Predicted effects of side-chain replacements in a minibinder against a DUF4864 protein

The target was a DUF4864 domain-containing protein from Betaproteobacteria, possibly represented here by a single domain. Its binding site combined a helical surface with the edge of an adjoining sheet.

Target sequence: MKSSIAVALLAGAMLAQTAFAQTATARQQFELGANAYIKDGANAAIASWLKGSALEGNVQATSQANGLKQIEDFYGKPESFEVLRETQVSERAVTLLAVINFQKGPLYTRFNLYRLQGGGWVTA

Starting binder, 74 residues: DSFSFYPFYFIPSPSLLEEMIKRAKKKGLSFKDAFAKLASLYRDQGMDPESMKKALNKLKKLLEKVYGEEDEDQ

The predicted pose of the binder on its target:
């Protein structure tokens, strides 16, 4: 009885977490934006990385896409990425170092990622 | 190490910055205009004042290297 109730509550929590979280891990939150960059360009990447965060739609934060476009003038298009380091800073906070591989060179990036109480991750 | 108030930031390498500066000089931008253009890479990333000062000082030194190296040759 208790074990069956505990399993149902855990399964329900996992299903609710999965239903709310497009990003179940910090790495997945970064990768969602990195994939958007490769597929849809700098503006899509920044929008994806800011989605759900306190800075979503913030004009100054959104202008970070301009930096990526400047780098594209020298390195060409982004082709792939690699997570270089993922450090658990606290129970709900991760810092992530990655490289974005462009046609002609690398760009290193640093991300702070945070797990919301509902279980999804945002860039924070 | 640089600090940003934004949840992510890009870390241009010294070699990337140097190539961007060389391109700016080749296009005829003055030292001042090249500095203003490239400083936006840091200002758009929400850096705190102390980290911004350090980054801009490094950028200025790279600009001095590139613009100074070609005074004698040009």
């Amino acid at each position: 009885m208790k074990s069956s109730i505990a399993v149902a509550l855990l399964a329900g929590a996992m299903l609710a977490q999965t239903a709310f979280a497009q990003t179940a891990t910090a790495r997945q939150q970064f990768e969602l934006g990195a994939n958007a960059y490769i597929k849809d360009g700098a503006n899509a990447a920044i929008a994806s990385w800011l989605k759900g965060s306190a800075l979503e739609g913030n004009v100054q934060a959104t202008s970070q896409a301009n930096g990526l476009k400047q780098i594209e003038d020298f390195y060409g298009k982004p082709e792939s990425f690699e997570v270089l380091r993922e450090t658990q800073v606290s129970e709900r906070a991760v810092t992530l170092l990655a490289v974005i591989n462009f046609q002609k060179g690398p760009l290193y990036t640093r991300f702070n990622l945070y797990r919301l109480q509902g279980g999804g991750w945002v860039t924070a | 190490d640089s600090f940003s108030f934004y949840p992510f930031y890009f870390i241009p390498s010294p070699s990337l910055l140097e190539e961007m500066i060389k391109r700016a000089k080749k296009k005829g931008l003055s030292f001042k205009d090249a500095f203003a253009k490239l400083a936006s890479l840091y200002r758009d990333q929400g850096m705190d004042p102390e980290s911004m000062k350090k980054a801009l000082n490094k950028l200025k030194k790279l600009l001095e290297k590139v613009y100074g190296e070609e005074d004698e040759d040009q």

Initially, the binder's backbone from Pro7 to Ile11 paired with target Tyr108, Arg110 and Asn112, while the binder's Phe8 and Phe10 lay between the target's sheet and helices. The binder's first helix covered target Phe74, and its second met target Gln70. Each round altered the working design, meaning the best binder so far. All structures and outcomes came from a structure prediction model rather than measurement, and real binding may differ.

Round 1. Given tryptophan in place of Phe8 and asparagine in place of Asp44, the variant was expected to fall short of the working design in binding. It could not be placed reliably on the target. Phe8 had filled a hydrophobic pocket lined by target Ile46, Trp49, Leu50 and Phe111, whereas Asp44 had been peripheral. The larger indole may have crowded that pocket, although neither replacement was tested alone.

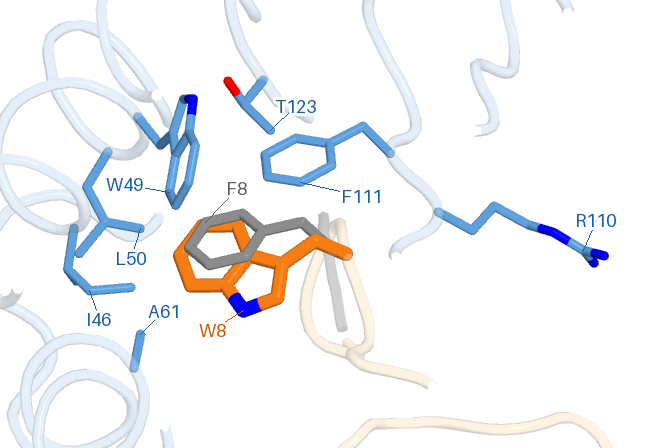
Tryptophan (orange) in place of Phe8 (gray), with target residues including Trp49, Leu50 and Phe111 in blue. Dashes in these pictures mark polar contacts in a single prediction; the description keeps to bonds found in a majority of the models.

Round 2. With asparagine in place of both Pro7 and Phe10, the predicted hold on the target was far looser, and the binding position became uncertain. Pro7 had rested against target Leu55, Thr123 and Ala124, and Phe10 against target Trp49, Leu68 and Leu107, among others. Polar amides are costly to bury and probably suited these largely nonpolar surfaces poorly.

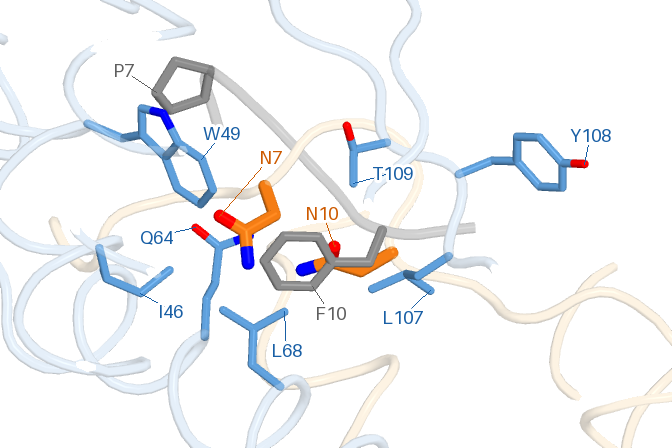
Asparagine in place of Pro7 and Phe10, laid onto the earlier design's pose, with target Trp49, Leu68 and Leu107.

Round 3. For asparagine in place of Phe5, the modelled interface was about as good as the working design's. Phe5 had lacked a stable partner, and asparagine only brushed target Leu55. The binder's Ser40 lost its hydrogen bond to target Gln70 at no evident cost. The replacement was not kept.

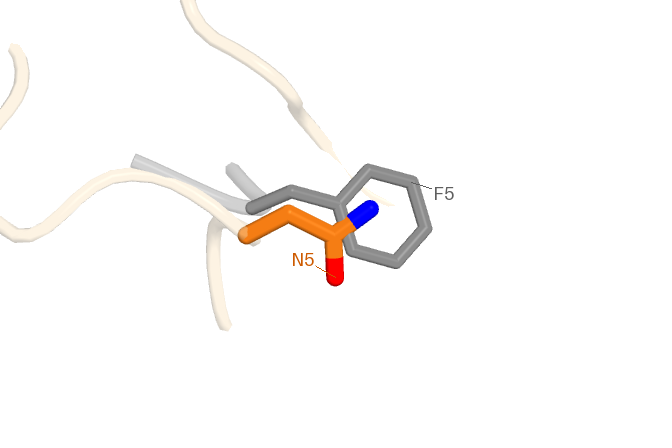
Asparagine in place of Phe5, with no target residue near enough to draw.

Round 4. Modelling suggested that, with glycine in place of Glu19 and histidine in place of Arg23, the binder gained affinity. Histidine still lay against target Phe74 but lacked arginine's hydrogen bond to the backbone of target Asp73; position 19 remained marginal. The binder's Met20 took over target Ile71 from Leu16, and its Lys37 engaged target Gln70. The helices may have settled more favorably, and both replacements were carried forward.

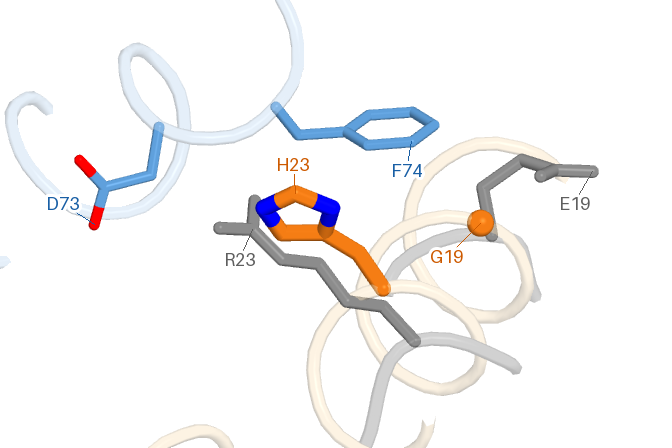
Histidine in place of Arg23 and glycine in place of Glu19, with target Asp73 and Phe74.

Round 5. Leucine in place of Phe10 and serine in place of Asp44 were together predicted to be unfavorable. Leucine retained target Leu68 and Leu107 and reached Gly67, but gave up Gln64 and Thr109. Serine lacked the hydrogen bond that Asp44 now made to target Ser63. Either loss could have contributed.

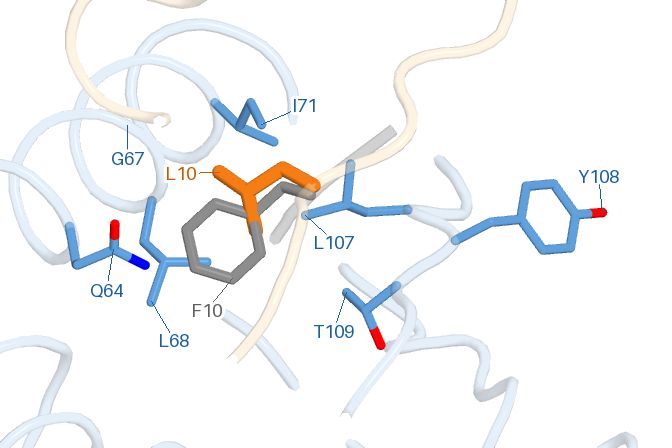
Leucine in place of Phe10, with target Gln64, Leu68, Leu107 and Thr109.

Round 6. Predicted affinity fell sharply with tryptophan in place of Phe8 and valine in place of Leu41. No dependable complex emerged. Leu41 had covered target Gly67, which the shorter valine might not reach, but a second setback involving tryptophan again suggested limited room at position 8.

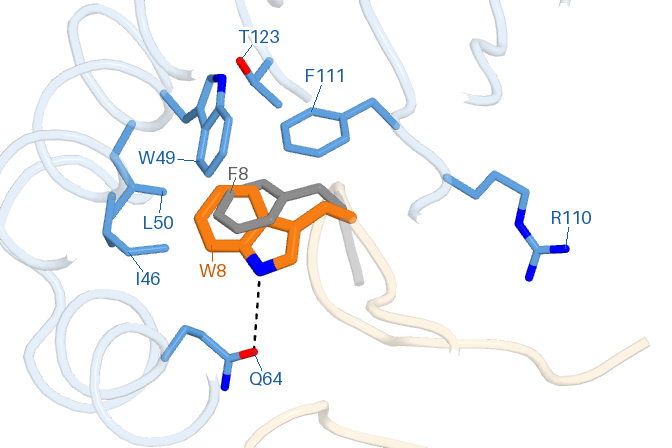
Tryptophan in place of Phe8, with target Ile46, Trp49, Leu50 and Phe111.

Round 7. Given isoleucine in place of Phe8, the variant was expected to surpass the working design. Isoleucine no longer reached target Ile46, but kept Trp49, Leu50, Phe111 and Thr123, and its backbone still bonded to target Gln64. The binder's Ile11 gained target Thr109, and its Lys27 formed a salt bridge with target Asp73. A compact, branched residue that favors strands apparently fitted better, and it was adopted.

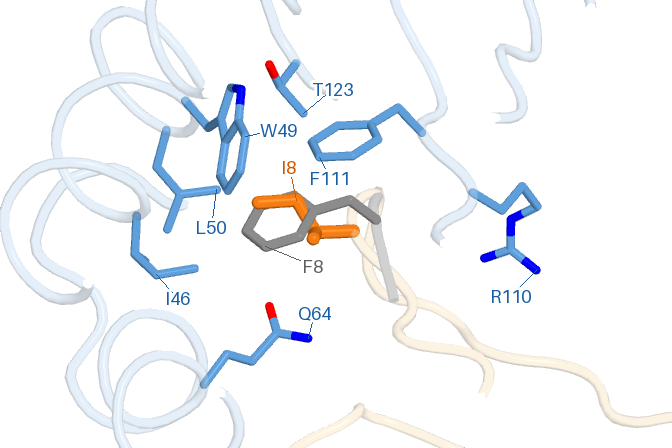
Isoleucine in place of Phe8, with target Trp49, Leu50, Phe111 and Thr123.

Round 8. With glutamine in place of Tyr9 and tryptophan in place of Leu16, the computed hold was much weaker, and the model found no convincing placement. Tyr9 had lain along target Arg110, and Leu16 against target Phe74 and Tyr75. Removing the ring beside the arginine or crowding the aromatic patch could each have been responsible.

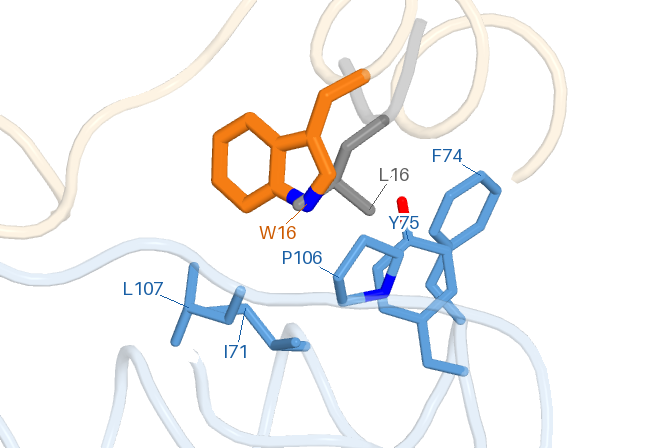
Tryptophan in place of Leu16, with target Ile71, Phe74 and Tyr75.

Round 9. For asparagine in place of Phe5 and alanine in place of Pro7, the modelled interface was poorer than the working design's. Position 5 still had no steady partner. Alanine preserved the backbone bond to target Asn112 but lost target Leu55, while the binder's Ile8 left target Leu50 and the Lys27 salt bridge broke. Since asparagine had been neutral earlier, losing proline was the likelier cause.

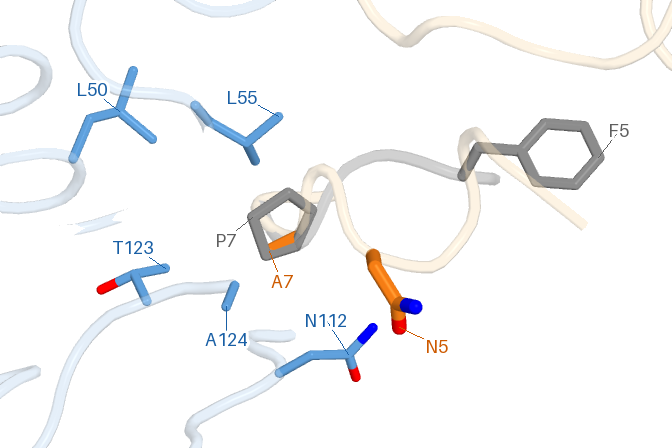
Alanine in place of Pro7 and asparagine in place of Phe5, with target Leu50, Leu55 and Asn112.

Round 10. Modelling indicated that, with leucine in place of Phe10 and asparagine in place of Lys37, the binder lost affinity. Leucine met only target Gly67 and Leu68, leaving the sheet residues Leu107 and Thr109. Asparagine kept the backbone bond to target Gln70 without lysine's packing. Both shorter side chains thus covered less surface, a possible source of the decline.

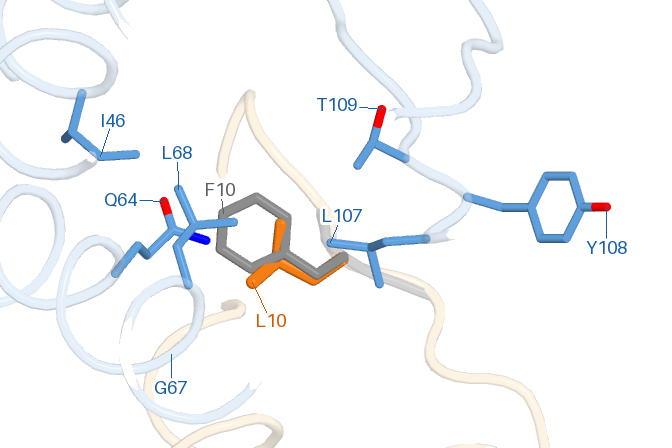
Leucine in place of Phe10, with target Gly67, Leu68, Leu107 and Thr109.

Round 11. Proline in place of Ser4, combined with alanine in place of Pro7, was computed to be detrimental. Position 4 lost only a glancing contact with target Arg110. As in round 9, alanine missed target Leu55, the binder's Ile8 left target Leu50 and the salt bridge disappeared. New contacts from the binder's second helix apparently did not compensate.

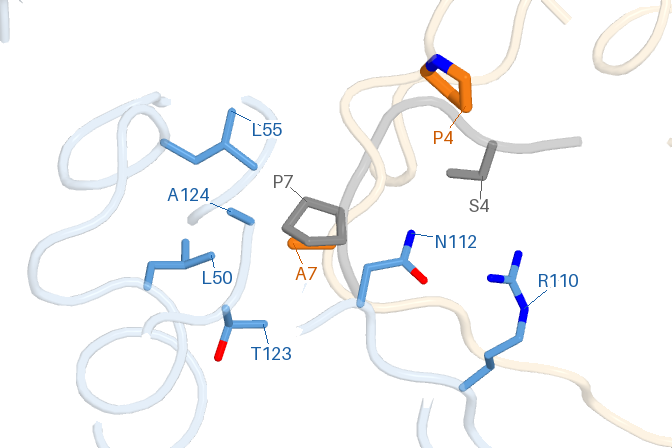
Alanine in place of Pro7 and proline in place of Ser4, with target Leu50, Leu55 and Arg110.

Round 12. Predicted affinity went down with valine in place of Tyr9. Valine kept both the backbone bond and the packing with target Arg110, so local contacts did not explain the result. Elsewhere, the binder's Tyr6, Ile11 and Lys27 lost contact with target Gln64, Thr109 and Asp73, respectively.

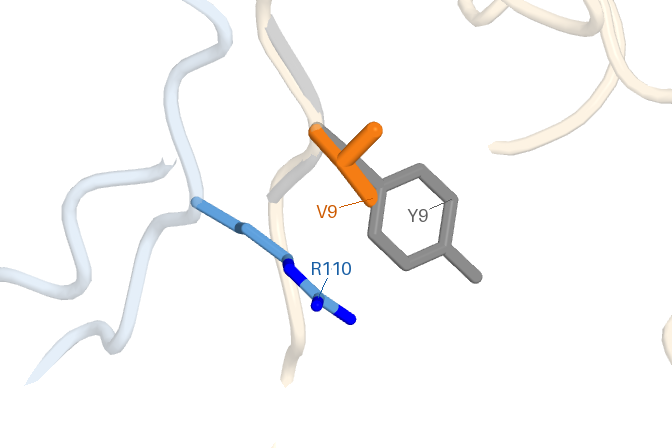
Valine in place of Tyr9, with target Arg110.

Round 13. Given glycine in place of Tyr6 and isoleucine in place of Leu41, the variant was expected to outperform the working design. Direct contact nevertheless shrank: glycine relinquished target Gln60, Ala61 and Gln64, isoleucine only skimmed target Gly67 and Gln70, and the salt bridge was lost. The binder's Arg43 and Asp44 gained target Gln60 and Gln64, perhaps using space the tyrosine had vacated. Both replacements were retained.

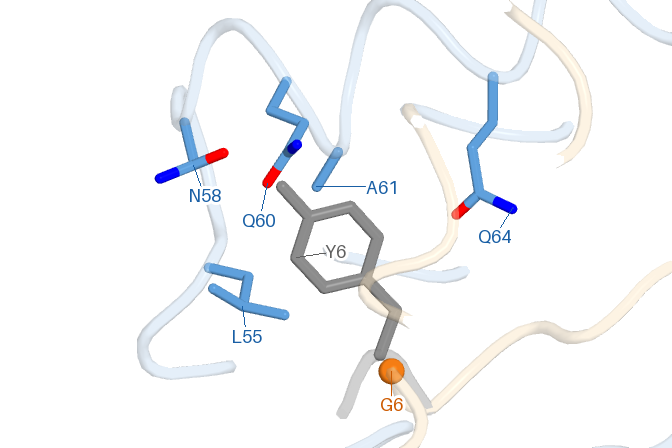
Glycine in place of Tyr6, with target Gln60, Ala61 and Gln64.

Round 14. With leucine in place of Phe5 and lysine in place of Ile41, the predicted hold was far looser. Leucine remained marginal, while lysine packed against target Gly67 and Gln70 and hydrogen-bonded to the latter. However, the binder's Met20 and His23 both left target Phe74, and Lys37 lost its bond to target Gln70. The long, charged side chain may have displaced the helices.

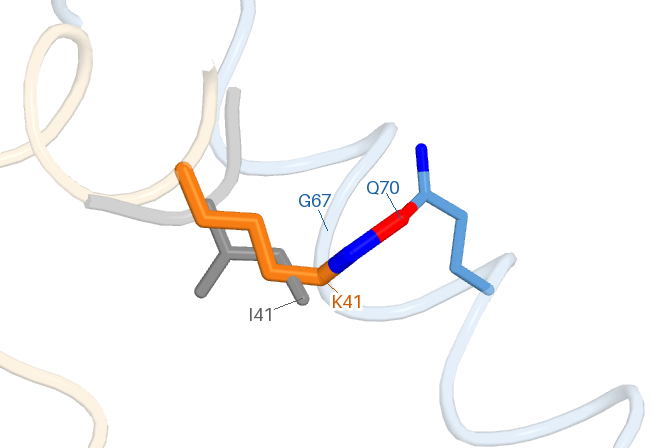
Lysine in place of Ile41, with target Gly67 and Gln70.

Round 15. For leucine in place of Phe10 and asparagine in place of Lys37, the modelled interface this time roughly equalled the working design's. Leucine retained only target Leu68, and asparagine only the backbone bond to target Gln70. New bonds from the binder's His23 and Lys27 to target Asp73 may have offset these losses. Neither replacement was kept.

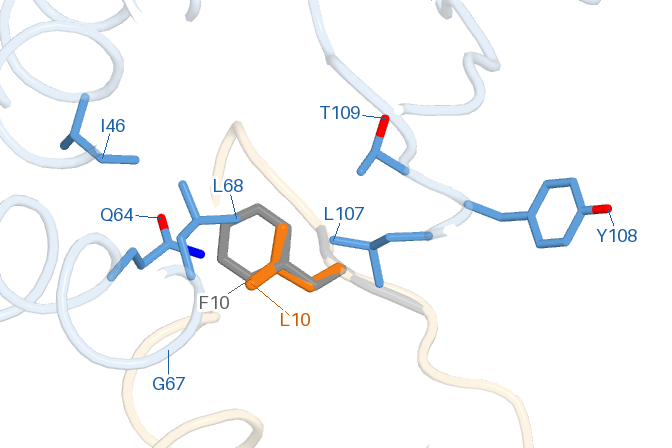
Leucine in place of Phe10, with target Gln64, Leu68, Leu107 and Thr109.

Round 16. Modelling suggested that, with asparagine in place of Phe5, the binder retained its affinity. Both side chains merely grazed target Asn112, consistent with a loop position that contributed little. The working design was left unchanged.

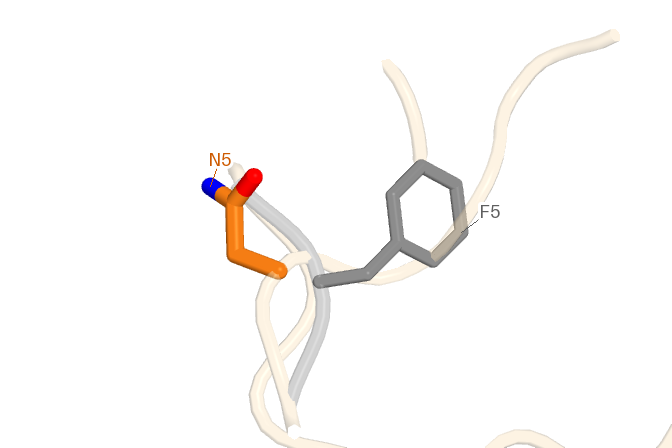
Asparagine in place of Phe5, too far from the target for any of its residues to be drawn.

Round 17. Asparagine in place of Phe5, now with leucine in place of Pro12, was predicted to be favorable. Because asparagine alone had just proved neutral, the gain probably came from leucine, which lightly touched target Ile71 as well as Leu107. The binder's Phe3 reached target Val89, its Ile41 closed on target Gly67 and the salt bridge returned, although Leu16 left target Ile71. Removing proline may have freed the loop after the strand. Both replacements were adopted.

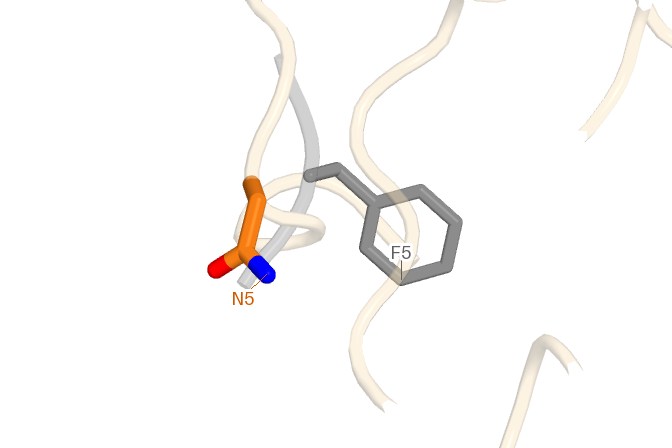
Asparagine in place of Phe5, shown without target residues because none lay close enough.

Round 18. Predicted affinity stayed about the same with alanine in place of Pro7 and valine in place of Tyr9. Both kept their backbone bonds, though alanine again lost target Leu55 and the binder's Ile8 lost packing with target Leu50 and Gln64. A new bond from the backbone of the binder's Gly6 to target Asn112 may have compensated. The pair was not kept, but showed that the earlier penalties depended on context.

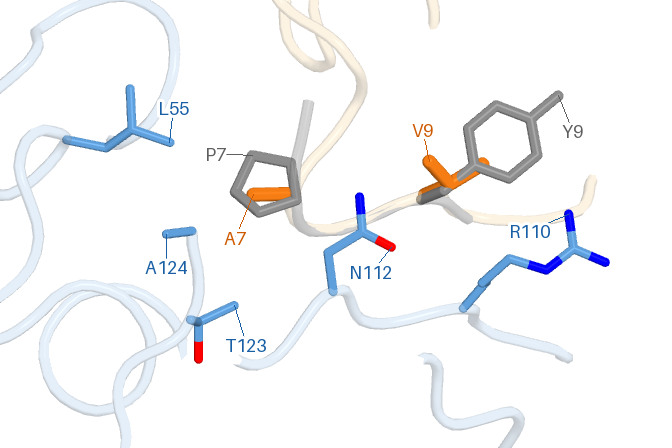
Alanine in place of Pro7 and valine in place of Tyr9, with target Leu55, Arg110 and Asn112.

The best design came from round 17, with Asn5, Gly6, Ile8, Leu12, Gly19, His23 and Ile41 as its replacements. Its interface was confidently modelled, and it was predicted to bind far better than the starting binder.

Final sequence: DSFSNGPIYFILSPSLLEGMIKHAKKKGLSFKDAFAKLASIYRDQGMDPESMKKALNKLKKLLEKVYGEEDEDQ

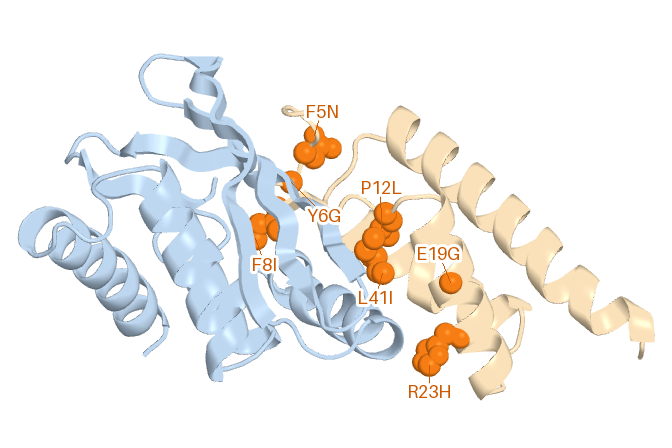
The final complex, with the target pale blue, the binder pale orange and the side chains that differ from the start as orange spheres.

Overall, the predictions favored a binder strand paired with target Tyr108, Arg110 and Asn112. It was best served by a compact hydrophobic residue at position 8, against target Trp49, Leu50 and Phe111, and by phenylalanine at 10, against target Leu68 and Leu107. Proline at 7 and tyrosine at 9 were the safer choices, although smaller residues at 7, 9 and 10 were tolerated in some backgrounds. Glycine at 6 and leucine at 12 accompanied gains, while position 5 mattered little.

On the helices, the favored arrangement placed the binder's Leu16, Met20 and His23 over target Phe74, Lys27 beside target Asp73, and Lys37 and a nonpolar residue at 41 near target Gln70. The predictions argued against tryptophan at 8 or 16, polar residues at 7, 9 or 10, and lysine at 41, although each was tested only alongside another replacement.